The target was mitochondrial import inner membrane translocase subunit Tim50 from Dictyostelium discoideum.

Target sequence: PGGKKYTLVIDIDALTEITKTSKYPTLYKRAGLDFFLDHLRKDYEIYLYFNGNIPQNKYEQLQFKIDTNGKYFTGLLYPETGIKERNQFSKKIEMLDRDPSKVIFIDAASPYDHPNVINIGKFKSNSKDKLLIELLPVLESF

Starting antibody Fv, with heavy (H:) and light (L:) chains each numbered sequentially: VH: EVQLVESGGGLVQPGGSLRLSCAASGFTFSSYYMNWVRQAPGKGLEWVSYISSSGSYIYYADSVKGRFTISRDNAKNSLSLQMNSLRDEDTAVYYCARETVEYDSYGMDVWGQGTTVTVSS VL: DIQMTQSPSSVSASVGDRVTITCRASQGISDWLAWYQQKPGKAPKFLIYAASSLQSGVPSRFSGSGSGTDFTLTISSLQPEDFATYYCQQANSFPYTFGGGTKVEIK

Predicted complex (target, then binder):
């Protein structure tokens, strides 16, 4: 089999919202998430990015809640321990050692200096948008 | 009924090695993150190492990096700590501790009774 | 590494007293803080998670508060079984770190 053509790096905040009450935080998935990831994993390496607002000891649990059977994500990306700086994200992309023109970044917040950034905003659990499904034709055109 | 039992402690000379084991029962071991925490005589608690439920993520305290190796065998419900190049300052009671799986809960909710490691010349 | 500073290191108190223990993180940890109780010769017991949430089975006389860098454990009316050493622990980032402990003793 040939290698996958493209690498997709997705900010977890574009896929989910974790709401915290005084006692019971809940993870909500953006509409169409499972279909989106399952469809794209066939042609993409997919990395889940943690932006530093989530404690490291919860990364595997959150990955499991999104990818219960371990079939979507090639790996995780996250900032260095104890540092919550967005510029570390660009460094982590460089560490993947991939052709930058074939790395697509789906960002929830700030633009990055990277040629293929798609910003779809942070998911809010009171939203029923279909942005993930609408994004599929764009990602398939690459 | 949830239980963690450590074993493998003992007296060892500096530079020696020991392997600690932790047997888990009464819960689904493969779903939980695990830690080793130690306590030197008369001193406070010091975190030593962490391993994720699948074993994919492993972290160590700086004081033990390169000398200690944490591992788990989910089929046997066991956690291990291989300790090499032991030093006098490694003398402590070593606890095996289960990390809670609840998303909002951060802490070690079940602890073993500990096993004592004494490193003495 | 995030340093956790507990104070006081010890408290002499009588049954019925209100006891307050503080814990300060060297950098912000949101509410990713746990409290433990340890009696001599025993393993620590999990008391409080997320700075203020009581673990199941923990008496309501225990309460926690704080966010960011400054945290407090309060025992509203000390009981004989509460004489122990208390530790805070940050769970924001590795390495996990504990405070130095606060020993609560009979006056």
């Amino acid at each position: 089999p040939g290698g996958k053509k493209y690498t997709l790096v997705i900010d977890i905040d574009a896929l989910t919202e974790i709401t915290k009450t005084s006692k019971y935080p809940t993870l909500y998935k953006r509409a169409g998430l499972d279909f989106f990831l399952d469809h794209l994993r066939k042609d993409y390496e997919i990395y889940l990015y943690f932006n530093g607002n989530i404690p490291q000891n919860k990364y595997e649990q959150l990955q499991f809640k999104i990818d219960t059977n371990g079939k979507y994500f090639t790996g995780l990306l996250y900032p260095e321990t104890g540092i919550k700086e967005r510029n570390q994200f660009s460094k982590k992309i460089e560490m993947l050692d991939r052709d930058p023109s074939k790395v697509i970044f789906i960002d929830a917040a700030s633009p990055y200096d990277h040629p293929n950034v798609i910003n779809i905003g942070k998911f809010k659990s009171n939203s029923k948008d279909k942005l993930l499904i609408e994004l599929l034709p764009v990602l398939e055109s690459f | 009924e949830v239980q963690l039992v450590e074993s493998g402690g003992g007296l060892v000379q500096p530079g020696g090695s020991l392997r600690l084991s932790c047997a888990a029962s009464g819960f689904t071991f493969s779903s939980y993150y695990m830690n080793w925490v130690r306590q030197a005589p008369g001193k406070g608690l010091e975190w030593v190492s962490y391993i994720s439920s699948s074993g994919s993520y492993i972290y160590y305290a700086d004081s033990v990096k390169g000398r200690f190796t944490i591992s788990r065998d989910n089929a046997k419900n066991s956690l291990s700590l291989q300790m090499n190049s032991l030093r006098d300052e490694d003398t402590a009671v070593y606890y095996c501790a289960r990390e809670t799986v609840e998303y909002d809960s951060y802490g070690m909710d079940v602890w073993g009774q500990g096993t004592t490691v004494t490193v003495s010349s | 590494d995030i340093q956790m500073t507990q104070s006081p290191s010890s408290v002499s108190a009588s049954v019925g007293d209100r006891v307050t223990i503080t814990c300060r993180a060297s950098q912000g940890i949101s509410d990713w803080l746990a409290w433990y109780q340890q009696k001599p010769g025993k393993a620590p017991k999990f008391l409080i998670y997320a700075a203020s949430s009581l673990q199941s089975g923990v008496p309501s006389r225990f309460s926690g508060s704080g966010s960011g860098t400054d945290f407090t454990l309060t025992i509203s009316s000390l009981q004989p079984e509460d004489f122990a050493t208390y530790y805070c622990q940050q769970a924001n980032s590795f390495p996990y770190t504990f405070g130095g402990g606060t020993k609560v003793e009979i006056k």

All structures and binding outcomes described here were predicted, and none was measured.

The first round made the swaps H:Y33N and L:D31S, replacing an aromatic ring in CDR-H1 and an acid in CDR-L1. Neither old residue had assignable contacts, because the starting antibody could not be placed reliably on Tim50. Predicted binding stayed equally poor, and the start remained the parent sequence.

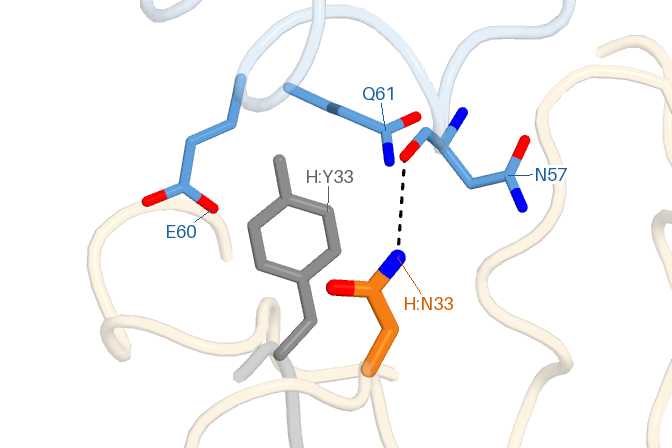
H:Y33N with target Asn57, Glu60 and Gln61, showing the old side chain in gray, the new in orange and the target in blue. In every panel, a dashed line is a polar contact in that particular model; the text goes by what most predictions agree on, which may be fewer bonds.

Round two combined H:Y33Q, H:V101N in CDR-H3 and L:A50D in CDR-L2, making three positions with unknown partners more polar. The set was predicted to be neutral. No dependable orientation emerged, and the swaps were dropped.

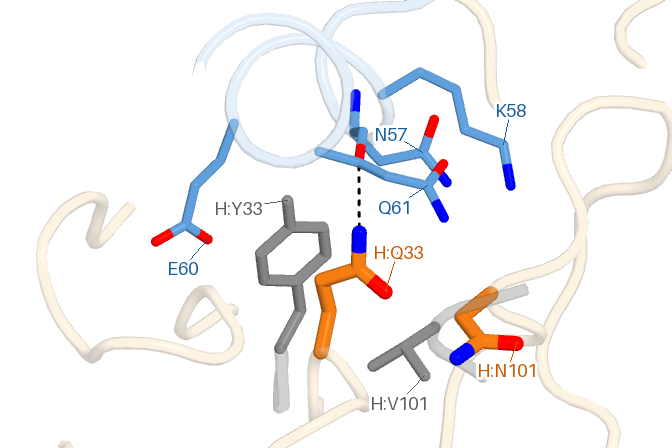
H:Y33Q and H:V101N with target Asn57, Lys58, Glu60 and Gln61.

Round three placed tyrosines in CDR-L1 and CDR-L3 through L:Q27Y, L:N92Y and L:F94Y. Computed binding was as poor as before, and the parent sequence stood. Although tyrosine can both pack and hydrogen-bond, these three left the complex undefined.

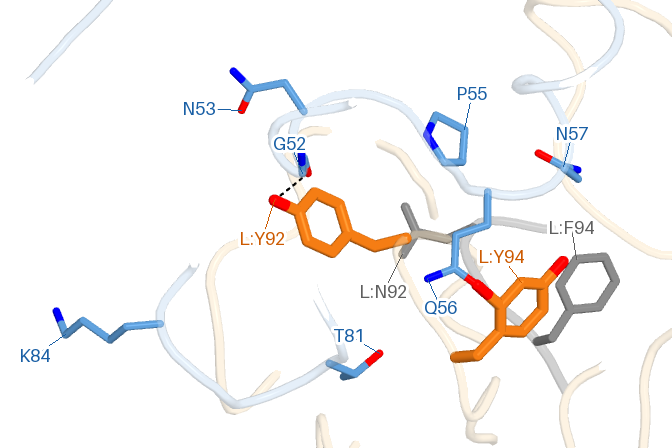
L:F94Y and L:N92Y with target Gly52, Pro55, Gln56 and Asn57.

In round four, H:Y33S and L:D31S trimmed two side chains, while H:S54R in CDR-H2 and H:Y103W in CDR-H3 enlarged two others. Predicted binding remained equally poor and the contacts uncertain, yet this variant became the parent sequence.

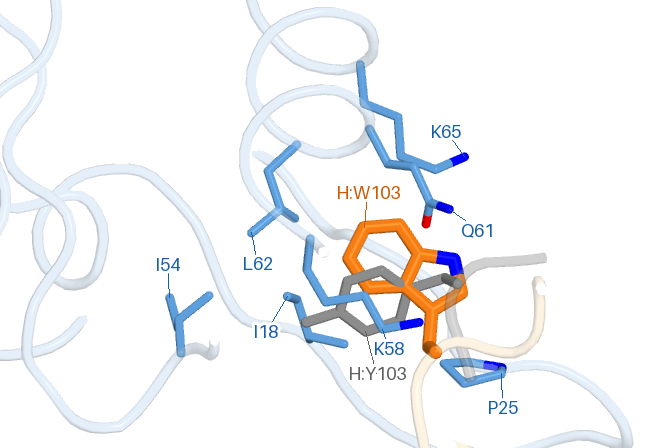
H:Y103W with target Ile18, Pro25, Lys58 and Leu62.

Round five restored a serine with H:R54S and tried a smaller ring with H:W103F. The pair was predicted to be neutral and was not kept. With neither antibody docked convincingly, the comparison revealed little about either position.

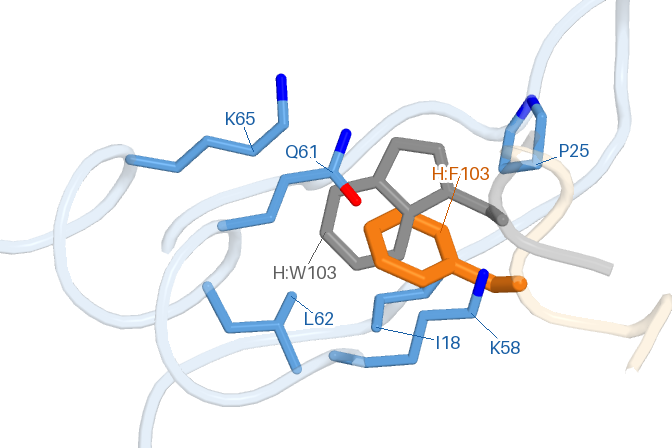
H:W103F with target Ile18, Pro25, Lys58 and Leu62.

Round six introduced H:S53Y in CDR-H2 and L:S30Y in CDR-L1, replacing serines whose contacts were unknown. Computed binding went up, and both swaps were kept. An interface now appeared: H:Tyr53 lay against target Glu60 and Gln61, its backbone hydrogen-bonded to that glutamate, while L:Tyr30 covered target Gly52 and Asn53. Added surface on two separate loops may have settled the orientation, though the share of each tyrosine was unresolved.

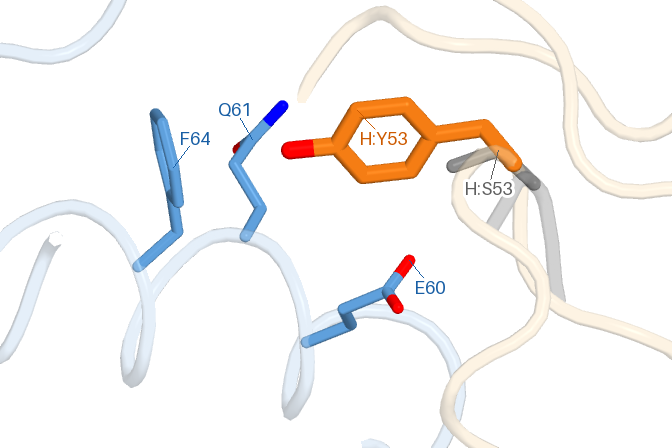
H:S53Y with target Glu60, Gln61 and Phe64.

Round seven combined H:Y50H, H:Y53M, H:R54H, H:W103E and L:A91I. H:Tyr50 had rested on target Asn57, while H:Tyr53 and H:Arg54 together had covered target Glu60, Gln61 and Phe64. H:Trp103 had nestled among target Ile18, Lys20, Pro25, Lys58 and Leu62, and L:Ala91 had grazed target Pro55 and Asn57. The set was predicted to be deleterious and was discarded. The antibody no longer docked reliably. A carboxylate among largely nonpolar groups was plausibly costly despite the nearby lysines, but any of the five swaps could have contributed.

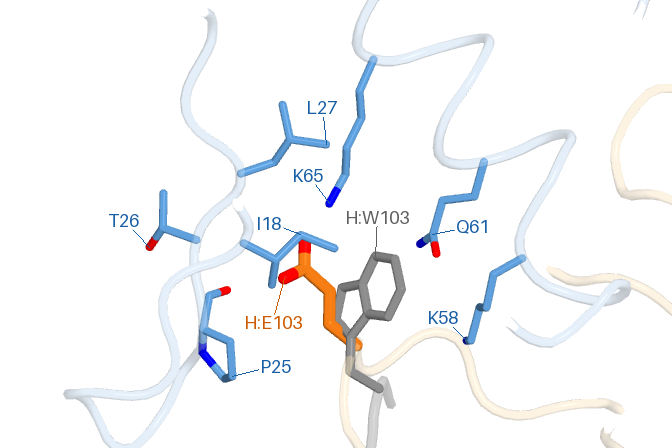
H:W103E with target Ile18, Pro25, Leu27 and Lys58.

Round eight tried H:Y59F, H:W103M, L:Y30L and L:A91L. H:Tyr59 had brushed target Tyr59 and Tyr78, and the other three residues held the contacts already described. Predicted binding was weaker, so the parent sequence stayed. The defined interface was again lost, perhaps because aliphatic chains could not reproduce the broad, flat faces of H:Trp103 and L:Tyr30, although neither swap was tested alone.

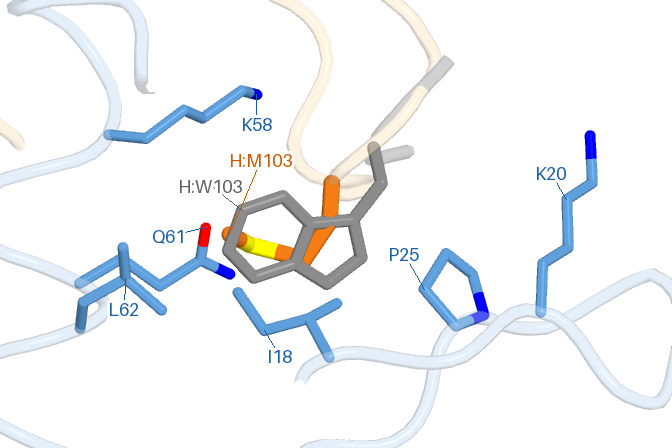
H:W103M with target Ile18, Lys20, Pro25, Lys58 and Leu62.

In round nine, H:Y53S and H:R54S shortened two residues that had each pressed against target Glu60 and hydrogen-bonded to it through the backbone. The pair was predicted to weaken binding and was set aside. No trustworthy placement remained, suggesting that this parent sequence depended on CDR-H2 bulk against the target helix.

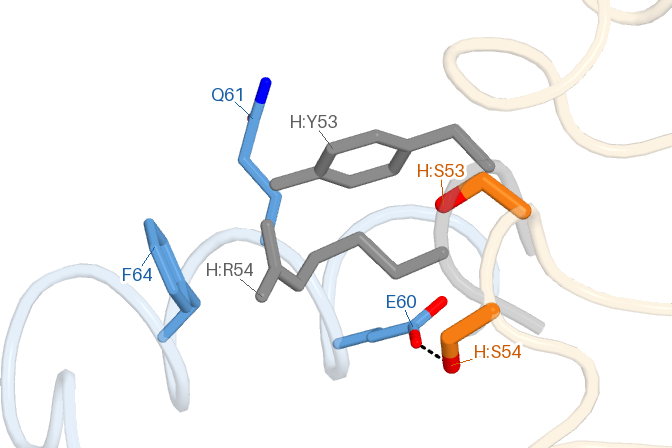
H:Y53S and H:R54S with target Glu60, Gln61 and Phe64.

Round ten repeated H:Y53S and H:R54S and added H:W103Y, shrinking the ring beside target Ile18, Pro25 and Leu62. Computed binding went down, and nothing was carried forward. The orientation was once more uncertain, but the two serines had already produced that effect, so the tyrosine could not be judged.

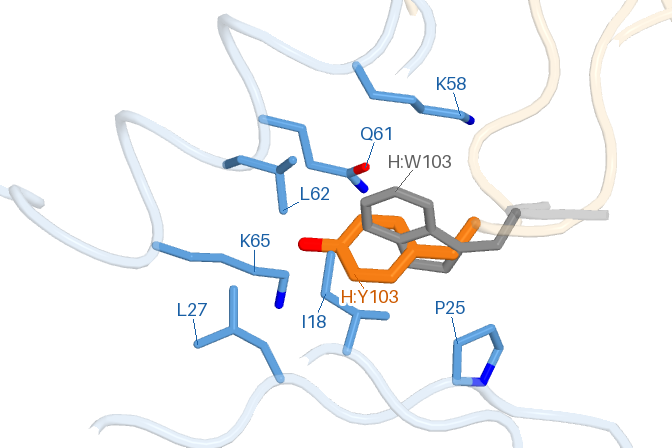
H:W103Y with target Ile18, Pro25, Lys58 and Leu62.

Round eleven joined H:Y53S and H:R54S, at the residues facing target Glu60, with H:V101I, H:E102D and L:S93R. H:Val101 had skimmed target Lys58 and Gln61, H:Glu102 had formed a salt bridge with target Lys23, and L:Ser93 had touched target Gln56. Predicted binding was stronger, and all five entered the parent sequence.

L:Arg93 lay along target Gln56 and Tyr78 and hydrogen-bonded to the backbone of target Ile54. H:Ser54 bonded to target Glu60 and H:Tyr59 to target Gln56. H:Ser53 and H:Ile101 made only light contact, H:Asp102 touched target Lys23 without the salt bridge, and H:Ser56 lost its bonds to target Glu60. The three CDR3 swaps apparently more than offset the two serines, with the reach of arginine a plausible but unisolated cause.

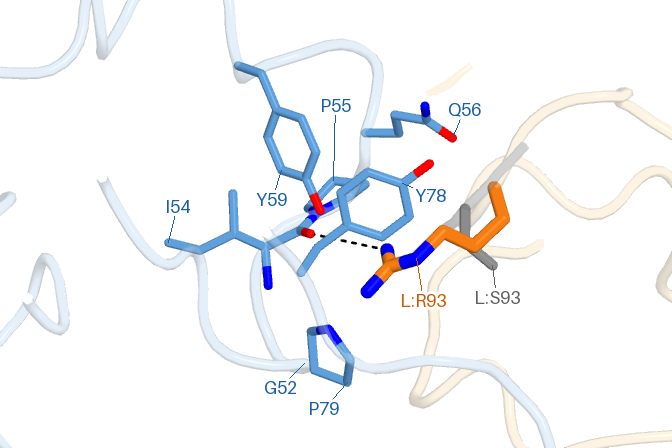
L:S93R with target Ile54, Gln56, Tyr78 and Pro79.

Round twelve made H:S53Y and L:Y30R, where the serine had scarcely reached target Glu60 and the tyrosine had covered target Gly52 and Asn53. The pair was predicted to be beneficial and was adopted. H:Tyr53 leaned on the glutamate again, while L:Arg30 hydrogen-bonded to target Asn53 and the backbone of target Gly52. The L:Ala91 backbone gained a bond to target Asn57, although L:Arg93 lost its bond to target Ile54. Arginine's several donors probably suited this polar loop, but the credit belonged to the pair.

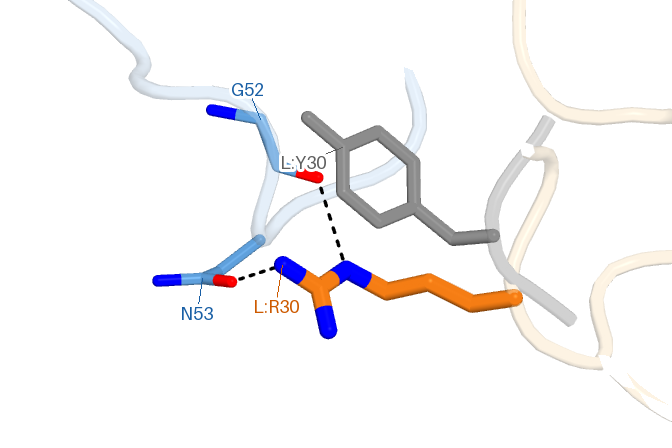
L:Y30R with target Gly52 and Asn53.

Round thirteen tested H:I101T, L:R30Y and L:A91Y. H:Ile101 had lightly touched target Lys58 and Gln61, and the two light-chain residues held their newly formed hydrogen bonds. Computed binding hardly moved, and the parent sequence was retained. Those bonds disappeared, as did the packing of H:Tyr106 against target Pro55 and Lys58. However, L:Tyr30 covered the target loop again and H:Asp104 gained a salt bridge to target Lys20, so gains may have balanced losses.

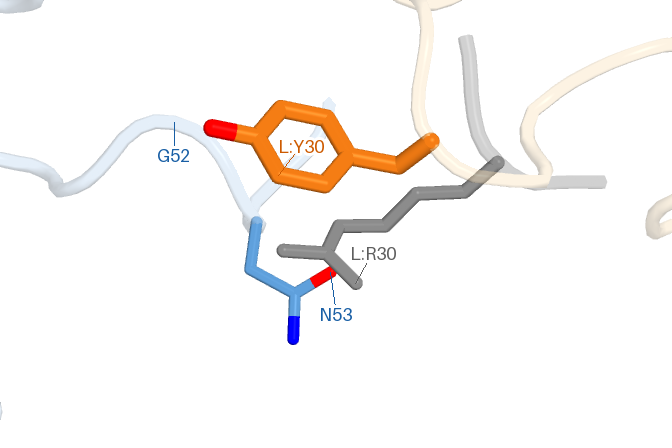
L:R30Y with target Gly52 and Asn53.

Round fourteen applied H:Y53S and L:R30Y, at the contacts with target Glu60, Gly52 and Asn53, together with L:N92H. L:Asn92 had shared a backbone-to-backbone hydrogen bond with target Gln56. The set was predicted to be harmless but was not adopted. L:His92 preserved that bond, added one to the target Gly52 backbone and rested on target Pro55. Since the other two swaps undid round twelve, histidine probably compensated by engaging the same loop.

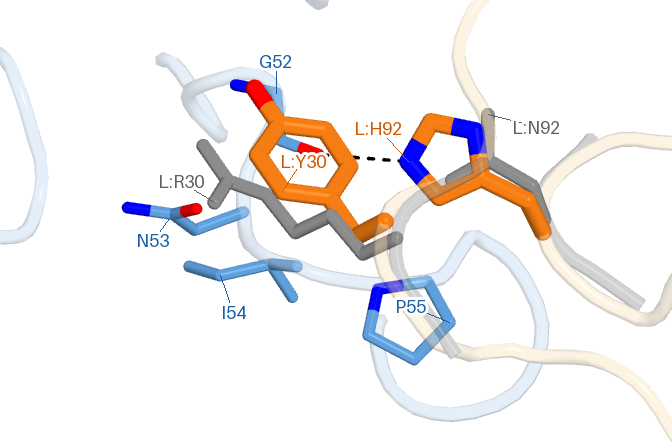
L:N92H and L:R30Y with target Gly52, Asn53, Ile54 and Pro55.

Round fifteen isolated H:I101T, at the residue skimming target Lys58 and Gln61. Predicted binding was probably weaker, and isoleucine stayed. Threonine made the same faint contacts, but the backbones of H:Trp103 and L:Ala91 lost their bonds to target Lys58 and Asn57, respectively. Any cost may have arisen indirectly through loop shape, and was not apparent alongside the other swaps of round thirteen.

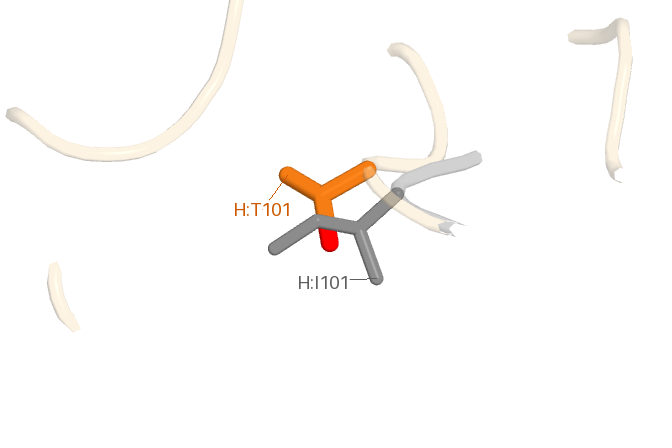
H:I101T, with no target residue close enough to be drawn.

Round sixteen made H:S33N in CDR-H1 and H:I58T in CDR-H2, where neither old residue had touched the target consistently. Computed binding was essentially unchanged, and the swaps were left out. H:Asn33 just reached target Asn57, which gained packing from H:Tyr50 but lost its bond to L:Ala91. H:Thr58 found no lasting partner, and both positions seemed peripheral.

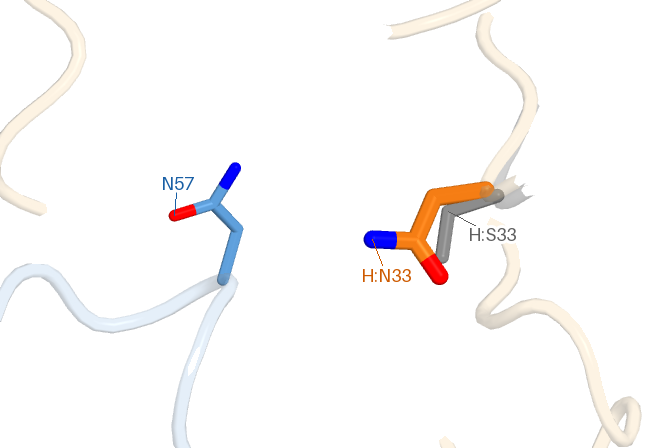
H:S33N with target Asn57.

The best design was that of round twelve, with far stronger predicted binding than the start and a moderately confident interface. It carried H:Y33S, H:S53Y, H:V101I, H:E102D, H:Y103W, L:S30R, L:D31S and L:S93R.

Final sequence: VH: EVQLVESGGGLVQPGGSLRLSCAASGFTFSSYSMNWVRQAPGKGLEWVSYISYSGSYIYYADSVKGRFTISRDNAKNSLSLQMNSLRDEDTAVYYCARETIDWDSYGMDVWGQGTTVTVSS VL: DIQMTQSPSSVSASVGDRVTITCRASQGIRSWLAWYQQKPGKAPKFLIYAASSLQSGVPSRFSGSGSGTDFTLTISSLQPEDFATYYCQQANRFPYTFGGGTKVEIK

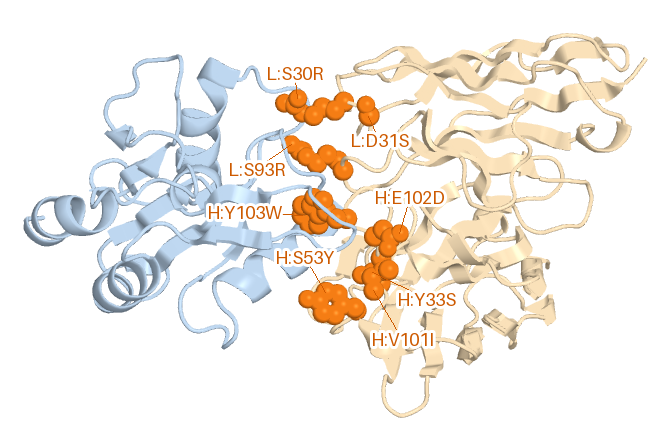
The final complex, with Tim50 pale blue, the antibody pale orange and side chains that differ from the start as orange spheres.

The predictions favored a binder that gripped the target helix from Gln56 to Phe64 and the loop preceding it. In CDR-H3 this meant a large aromatic, H:Trp103, against target Ile18, Pro25, Lys58 and Leu62, with the acidic H:Asp102 beside target Lys23 and H:Tyr106 over target Pro55. Target Glu60 took hydrogen bonds from the small hydroxyl side chains of H:Ser52 and H:Ser54, and ring packing from H:Tyr53 and H:Tyr57. Target Gln56 and Asn57 were held by polar groups from the CDR-L3 backbone, H:Glu99 and L:Tyr96, with the long L:Arg93 alongside. The target loop suited the aromatic L:Trp32 plus a hydrogen-bond donor, either L:Arg30 or L:His92 accompanied by L:Tyr30.

The predictions disfavored combinations that made H:Trp103 acidic or aliphatic, the removal of both bulky residues at heavy-chain positions 53 and 54 without compensation elsewhere, and probably a lone threonine in place of H:Ile101. Most of these preferences rested on grouped swaps and could depend on the surrounding sequence.